# Fitting a minibinder to a Saprospiraceae thioredoxin family protein

This site on a thioredoxin family protein from a Saprospiraceae bacterium posed a mixed chemical problem: a binder had to cover exposed aromatic rings and a proline while accommodating the charged groups beside them.

Target: MKYFLQSLMLFSLLITSCNKDSNADLAANSSLKNINSLSEYNTNIADGVSMLFFHATWCPKCAAQRPAIEGLLGDSSLGEVFFGQVDYEKVTDVVQTAKVQGFPTIVFYKNGTEAARFSGQGHSKEKIKDQLLDLME

Starting binder, 68 residues: SKKLRAEYNEIEELLEQNPGISDDFTFDLKMMKNMIEDFDEDGGDEDDEEMLLQGLQRLRKQVIKSLQ

Predicted complex (target, then binder):
């Protein structure tokens, strides 16, 4: 339905990018740090508190979960937390190493060790923040 | 979803016919199966179904590329 207007326009790319519901578009515009290798994965979880958002670009529930995570990125109480994302199709080896079996999945680390994980959608910004604050103690 | 399962089954059959590459895609098939089951259990609209179908079609392209 939304794309009927696009077939009338010669310049449909901008109208397609106005559909911000897709996880692919949201991931491309995110301030979450992309993890691009096992080396980056291991380096970024090694010290302190980190949170990795495991997603696939074609994943509808990932689009639903993402706003809660994005809403934390400007929170000054979380300034020492590393916030990253892992694209399944780009870094499948990281997904396998973390033993992620579905999307979305949020994994929390403290000093290189997994401390918690939230599977599926529907985890509130407040719940995620509470988990991070608990680990930062 | 008949559409998602039909695409999944075609990919699975393609890999069964080509056992030399099938182990490379075991993890991907399991992941897609889980995502299809979640869609069927939780429901989703046509837009959600189309996004998952795009994921399956990209996997099929990767399988075909591995045959070349």

Nothing was measured in a lab, so structures and outcomes alike were computed. Initially, binder helix 2 lay across the target's Trp58, Tyr88 and Phe103, while helix 3 met its Trp58, Pro60 and Glu89. Each round changed the parent, meaning the best design so far.

## Round 1: F27L

The binder was altered by F27L, and its predicted grip loosened. In helix 2, Phe27 had rested against target Tyr88, Thr92, Val95 and Gln96. Leucine reached only Tyr88 and Gln96, and binder Asn34 lost its hydrogen bond to the target's Gln101 backbone. The smaller side chain probably underfilled this patch, and Phe27 stayed.

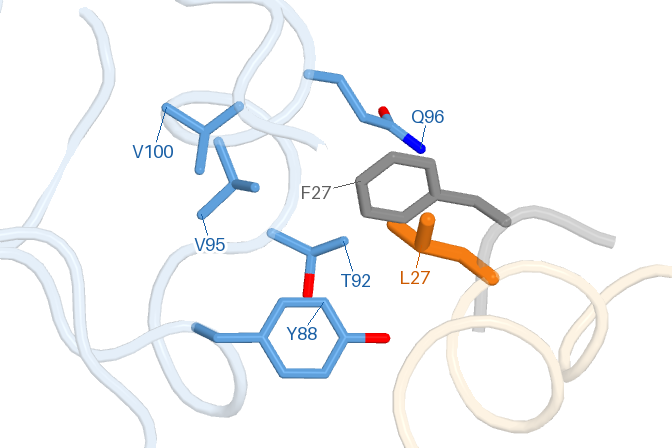
F27L near target Tyr88, Thr92, Val95 and Gln96, with the old side chain gray, the new one orange and target residues blue. In every panel, a dashed line is a polar contact in that particular model; the text follows the consensus of the predictions, so the two can differ.

## Round 2: G55Y

Carrying G55Y, the binder was predicted to bind far worse than the parent. Gly55, in helix 3, had only grazed target Trp58, and the tyrosine variant could not be placed reliably. There may have been no room for a ring.

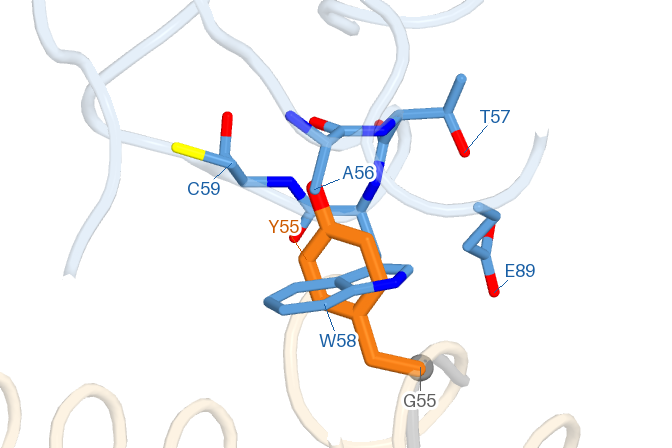
G55Y laid onto the parent's pose, near target Thr57, Trp58 and Glu89.

## Round 3: Q62R

Introducing Q62R increased the predicted affinity, and this variant became the parent. Gln62, in helix 3, had brushed target Glu89, while arginine made no consistent contact. Positive charge near that carboxylate might have helped, but the contacts did not explain the gain.

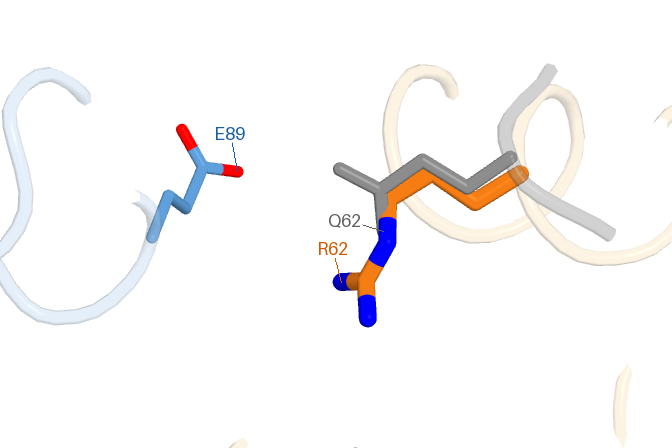
Q62R beside target Glu89.

## Round 4: D28E

Relative to the parent, D28E greatly weakened the modelled association. Asp28, in helix 2, had hydrogen-bonded to target Tyr88. Glutamate merely lay against it, and binder Phe27 lost touch with that ring. New polar links from binder Asp24 to target Gln96 and binder Arg62 to target Glu89 did not compensate. One extra methylene apparently spoiled the hydrogen-bond geometry.

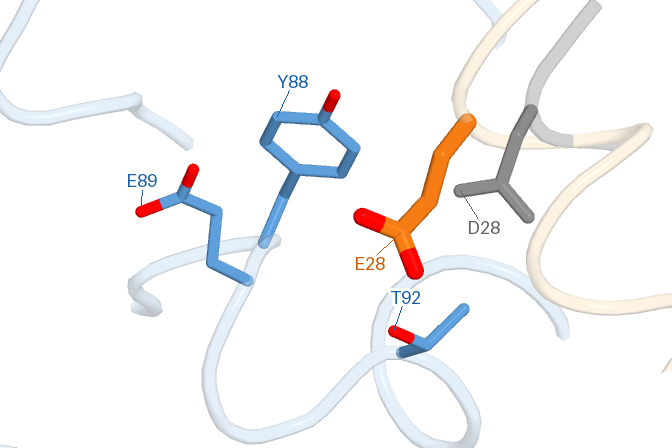
D28E near target Tyr88, Glu89 and Thr92.

## Round 5: G55S

With G55S, the binder's computed grip became much looser. Serine traded glycine's glancing contact with target Trp58 for a hydrogen bond to Glu89, but the pose shifted, and binder Met51 and Leu52 both left target Pro60. Together with the tyrosine result, this suggested that helix 3 needed glycine here to seat properly.

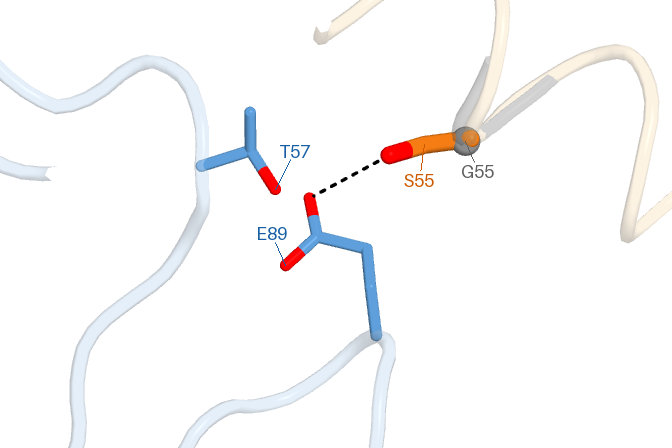
G55S near target Thr57 and Glu89, with the old binder laid onto the new pose.

## Round 6: L52Y

The L52Y variant was expected to bind better than the parent, and replaced it. Like leucine, tyrosine in this helix 3 position touched target Trp58 and Pro60, and binder Arg58 now also packed against target Glu89. A broad aromatic face plausibly covered the tryptophan and proline rings more fully.

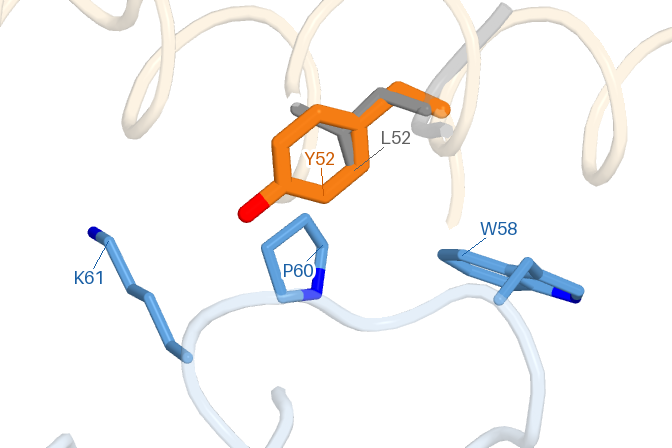
L52Y by target Trp58, Pro60 and Lys61.

## Round 7: Y52K

Introducing Y52K sharply decreased the predicted affinity. Lysine kept the contact with target Trp58 but lost Pro60, and binder Arg58 stopped packing against target Glu89. A flexible, charged chain was probably a poor cover for two rings, especially near the target's positive Lys61.

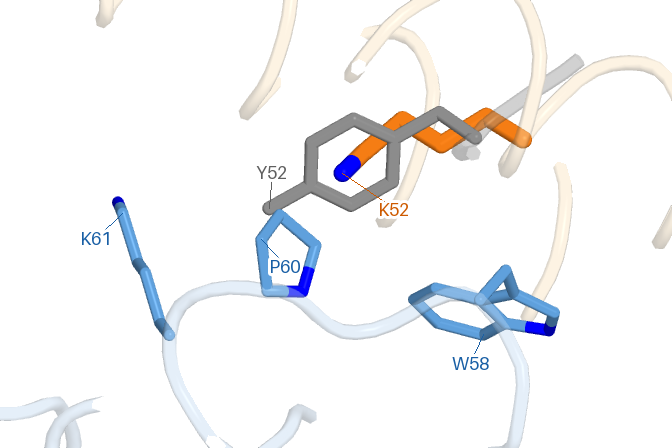
Y52K by target Trp58, Pro60 and Lys61.

## Round 8: K30F

Relative to the parent, K30F left the modelled association about the same. Lys30, in helix 2, had no lasting partner, whereas phenylalanine leaned on target Gln101. Touching a polar residue at the rim evidently added little, so lysine stayed.

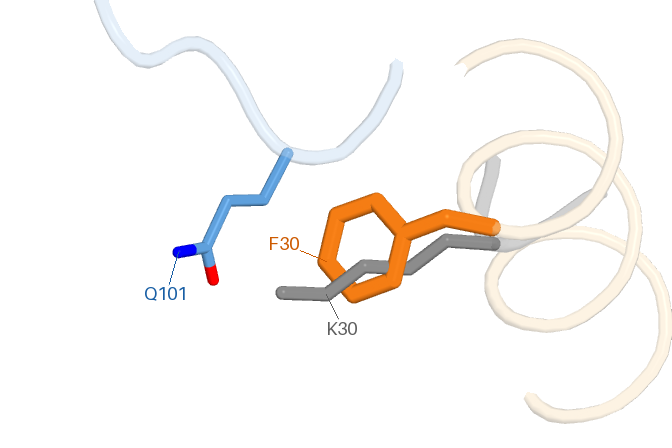
K30F beside target Gln101.

## Round 9: M31I

Altering the binder by M31I tightened its predicted grip, making this the new parent. Both side chains reached from helix 2 to target Tyr88, Gln101 and Phe103. Meanwhile, binder Phe27 lost target Tyr88, and binder Asp48 lost a salt bridge to target Lys20. The contacts did not account for the gain, though a branched, less flexible side chain may have fitted better between the aromatics.

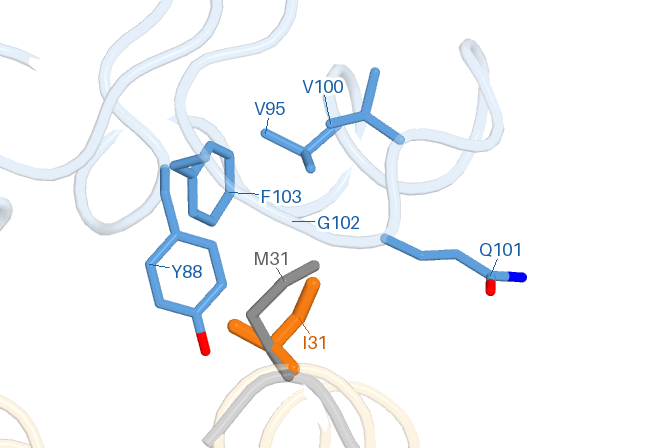
M31I among target Tyr88, Gln101 and Phe103.

## Round 10: Y52I

Carrying Y52I, the binder was predicted to bind worse than the parent. Isoleucine held target Pro60 but gave up Trp58, and new contacts from binder Phe27 and Met35 did not offset that. Lysine and isoleucine had each lost one ring, suggesting that this position needed to span both.

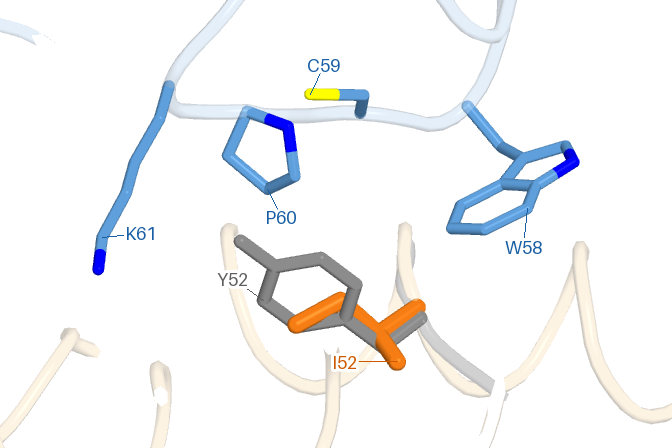
Y52I by target Trp58 and Pro60.

## Round 11: M35K

Introducing M35K greatly reduced the expected affinity. Met35, in helix 2, had nestled against target Trp58, and with lysine no dependable binding pose emerged. The likely cost was forcing a charge into a nonpolar part of the interface.

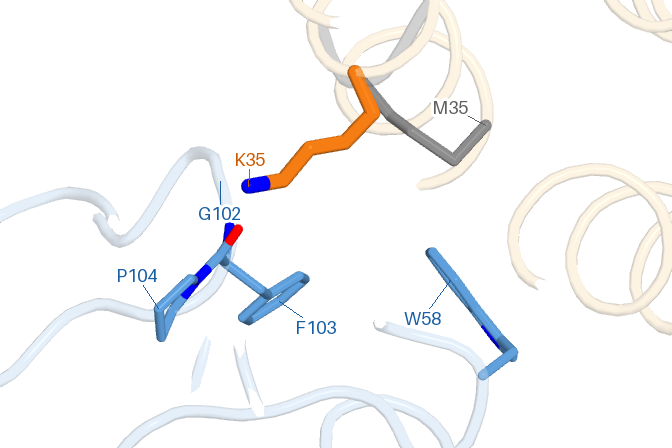
M35K laid onto the parent's pose, near target Trp58, Gly102 and Phe103.

## Round 12: R58N

Against the parent, R58N scarcely altered the computed association. Binder Arg58, in helix 3, had formed a salt bridge with target Glu89. Asparagine supplied a hydrogen bond instead and still packed against it. A neutral donor seemed sufficient, but without a gain, arginine was retained.

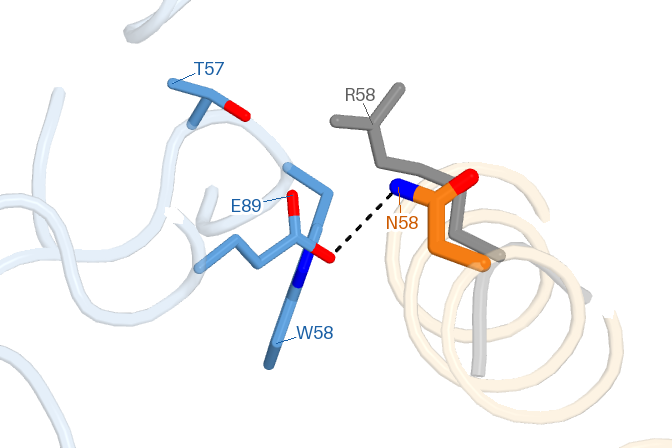
R58N near target Thr57, Trp58 and Glu89.

## Round 13: I31L

After I31L, the binder's predicted grip stayed much as it was. Leucine met the same target residues, Tyr88, Gln101 and Phe103, and added contacts from binder Asp28, Met32 and Arg62 to target Tyr88 brought no clear benefit. Either branched isomer appeared to fit, and Ile31 remained.

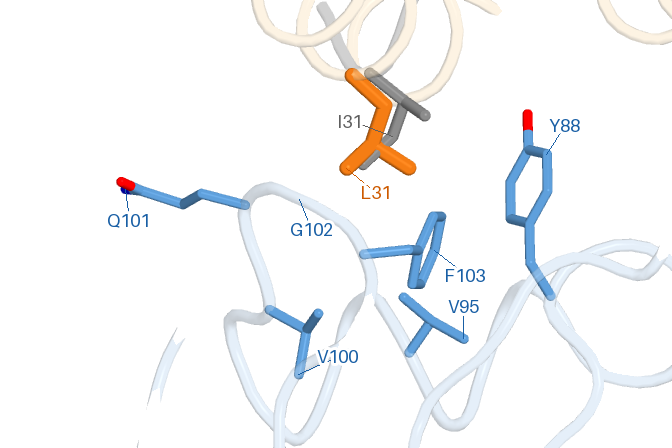
I31L among target Tyr88, Gln101 and Phe103.

## Round 14: D48W

Carrying D48W, the binder was expected to bind like the parent. Asp48, in helix 3, had touched target Pro60. Tryptophan also reached Lys61, but binder Met51 lost target Trp58, so gains and losses may have cancelled.

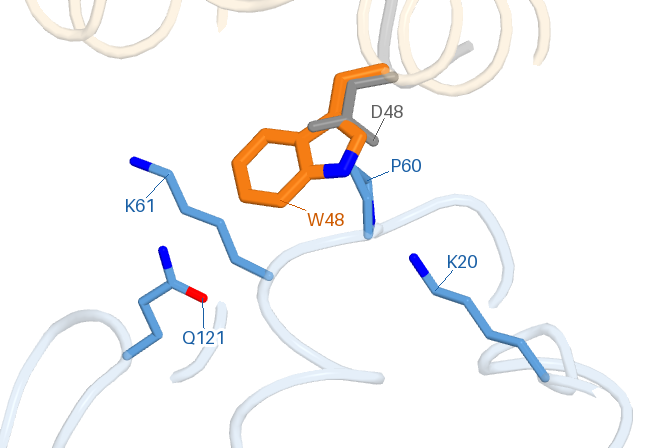
D48W near target Lys20, Pro60 and Lys61.

## Round 15: D48S

Introducing D48S left the predicted affinity essentially unchanged. Serine only skimmed target Pro60, which suggested that neither aspartate's charge nor its packing there contributed much.

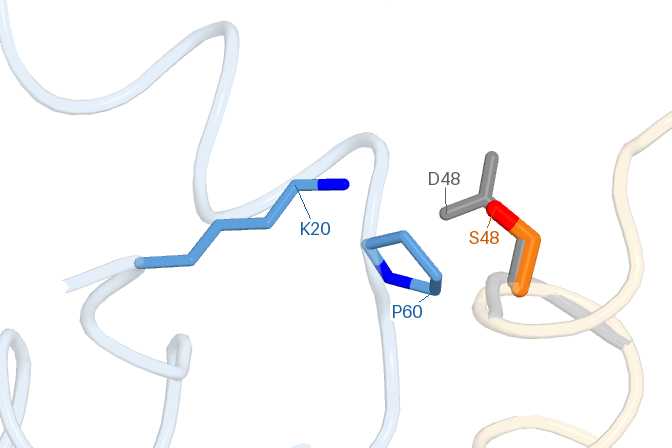
D48S near target Lys20 and Pro60.

## Round 16: D48I

Relative to the parent, D48I made little difference to the modelled association. Isoleucine kept the contact with target Pro60, while binder Met51 again lost target Trp58. With aromatic, small polar and aliphatic replacements all tolerated, this looked like a permissive edge position, and Asp48 stayed.

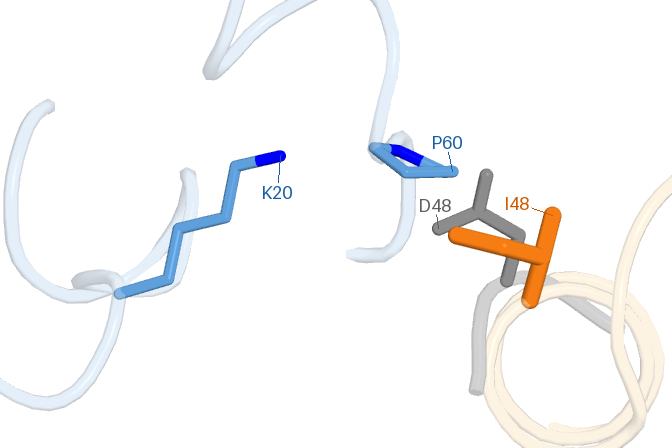
D48I near target Lys20 and Pro60.

## The final design

The best design carried Q62R+L52Y+M31I and was predicted to bind far better than the start. Its interface was modelled with confidence, and binder Arg62 now formed a salt bridge with target Glu89.

Final binder: SKKLRAEYNEIEELLEQNPGISDDFTFDLKIMKNMIEDFDEDGGDEDDEEMYLQGLQRLRKRVIKSLQ

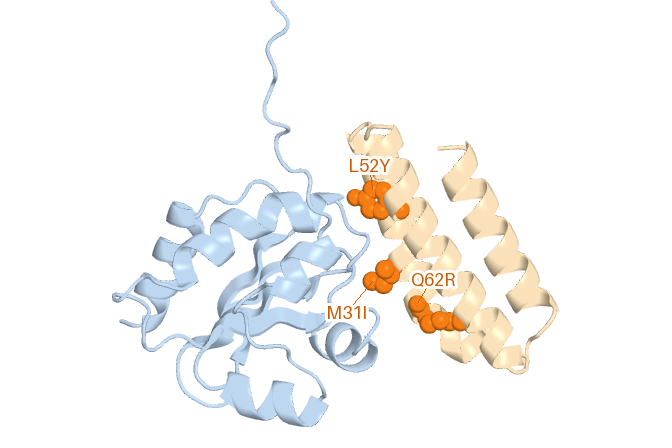
The final complex, with the target pale blue, the binder pale orange and side chains that differ from the start as orange spheres.

## What this target wants

The predictions favored nonpolar cover for the target's exposed rings. That meant an aromatic at binder position 52 spanning target Trp58 and Pro60, methionine rather than lysine at 35 against Trp58, and isoleucine or leucine at 31 between Tyr88 and Phe103. Phenylalanine was preferred at 27, against target Thr92, Val95 and Gln96. Binder Met32, Asn34, Asp42 and Met51 also lined the interface but were never varied.

Among polar contacts, the predictions favored the short Asp28 for hydrogen bonding to target Tyr88. Near target Glu89, they preferred arginine at binder position 62 and accepted arginine or asparagine at 58. The changes tried at 30 and 48 offered little.

The predictions argued most strongly against replacing binder Gly55, lengthening Asp28, or putting lysine at 35 or 52. An added contact was no guarantee of tighter predicted binding, particularly when it came at the expense of existing packing.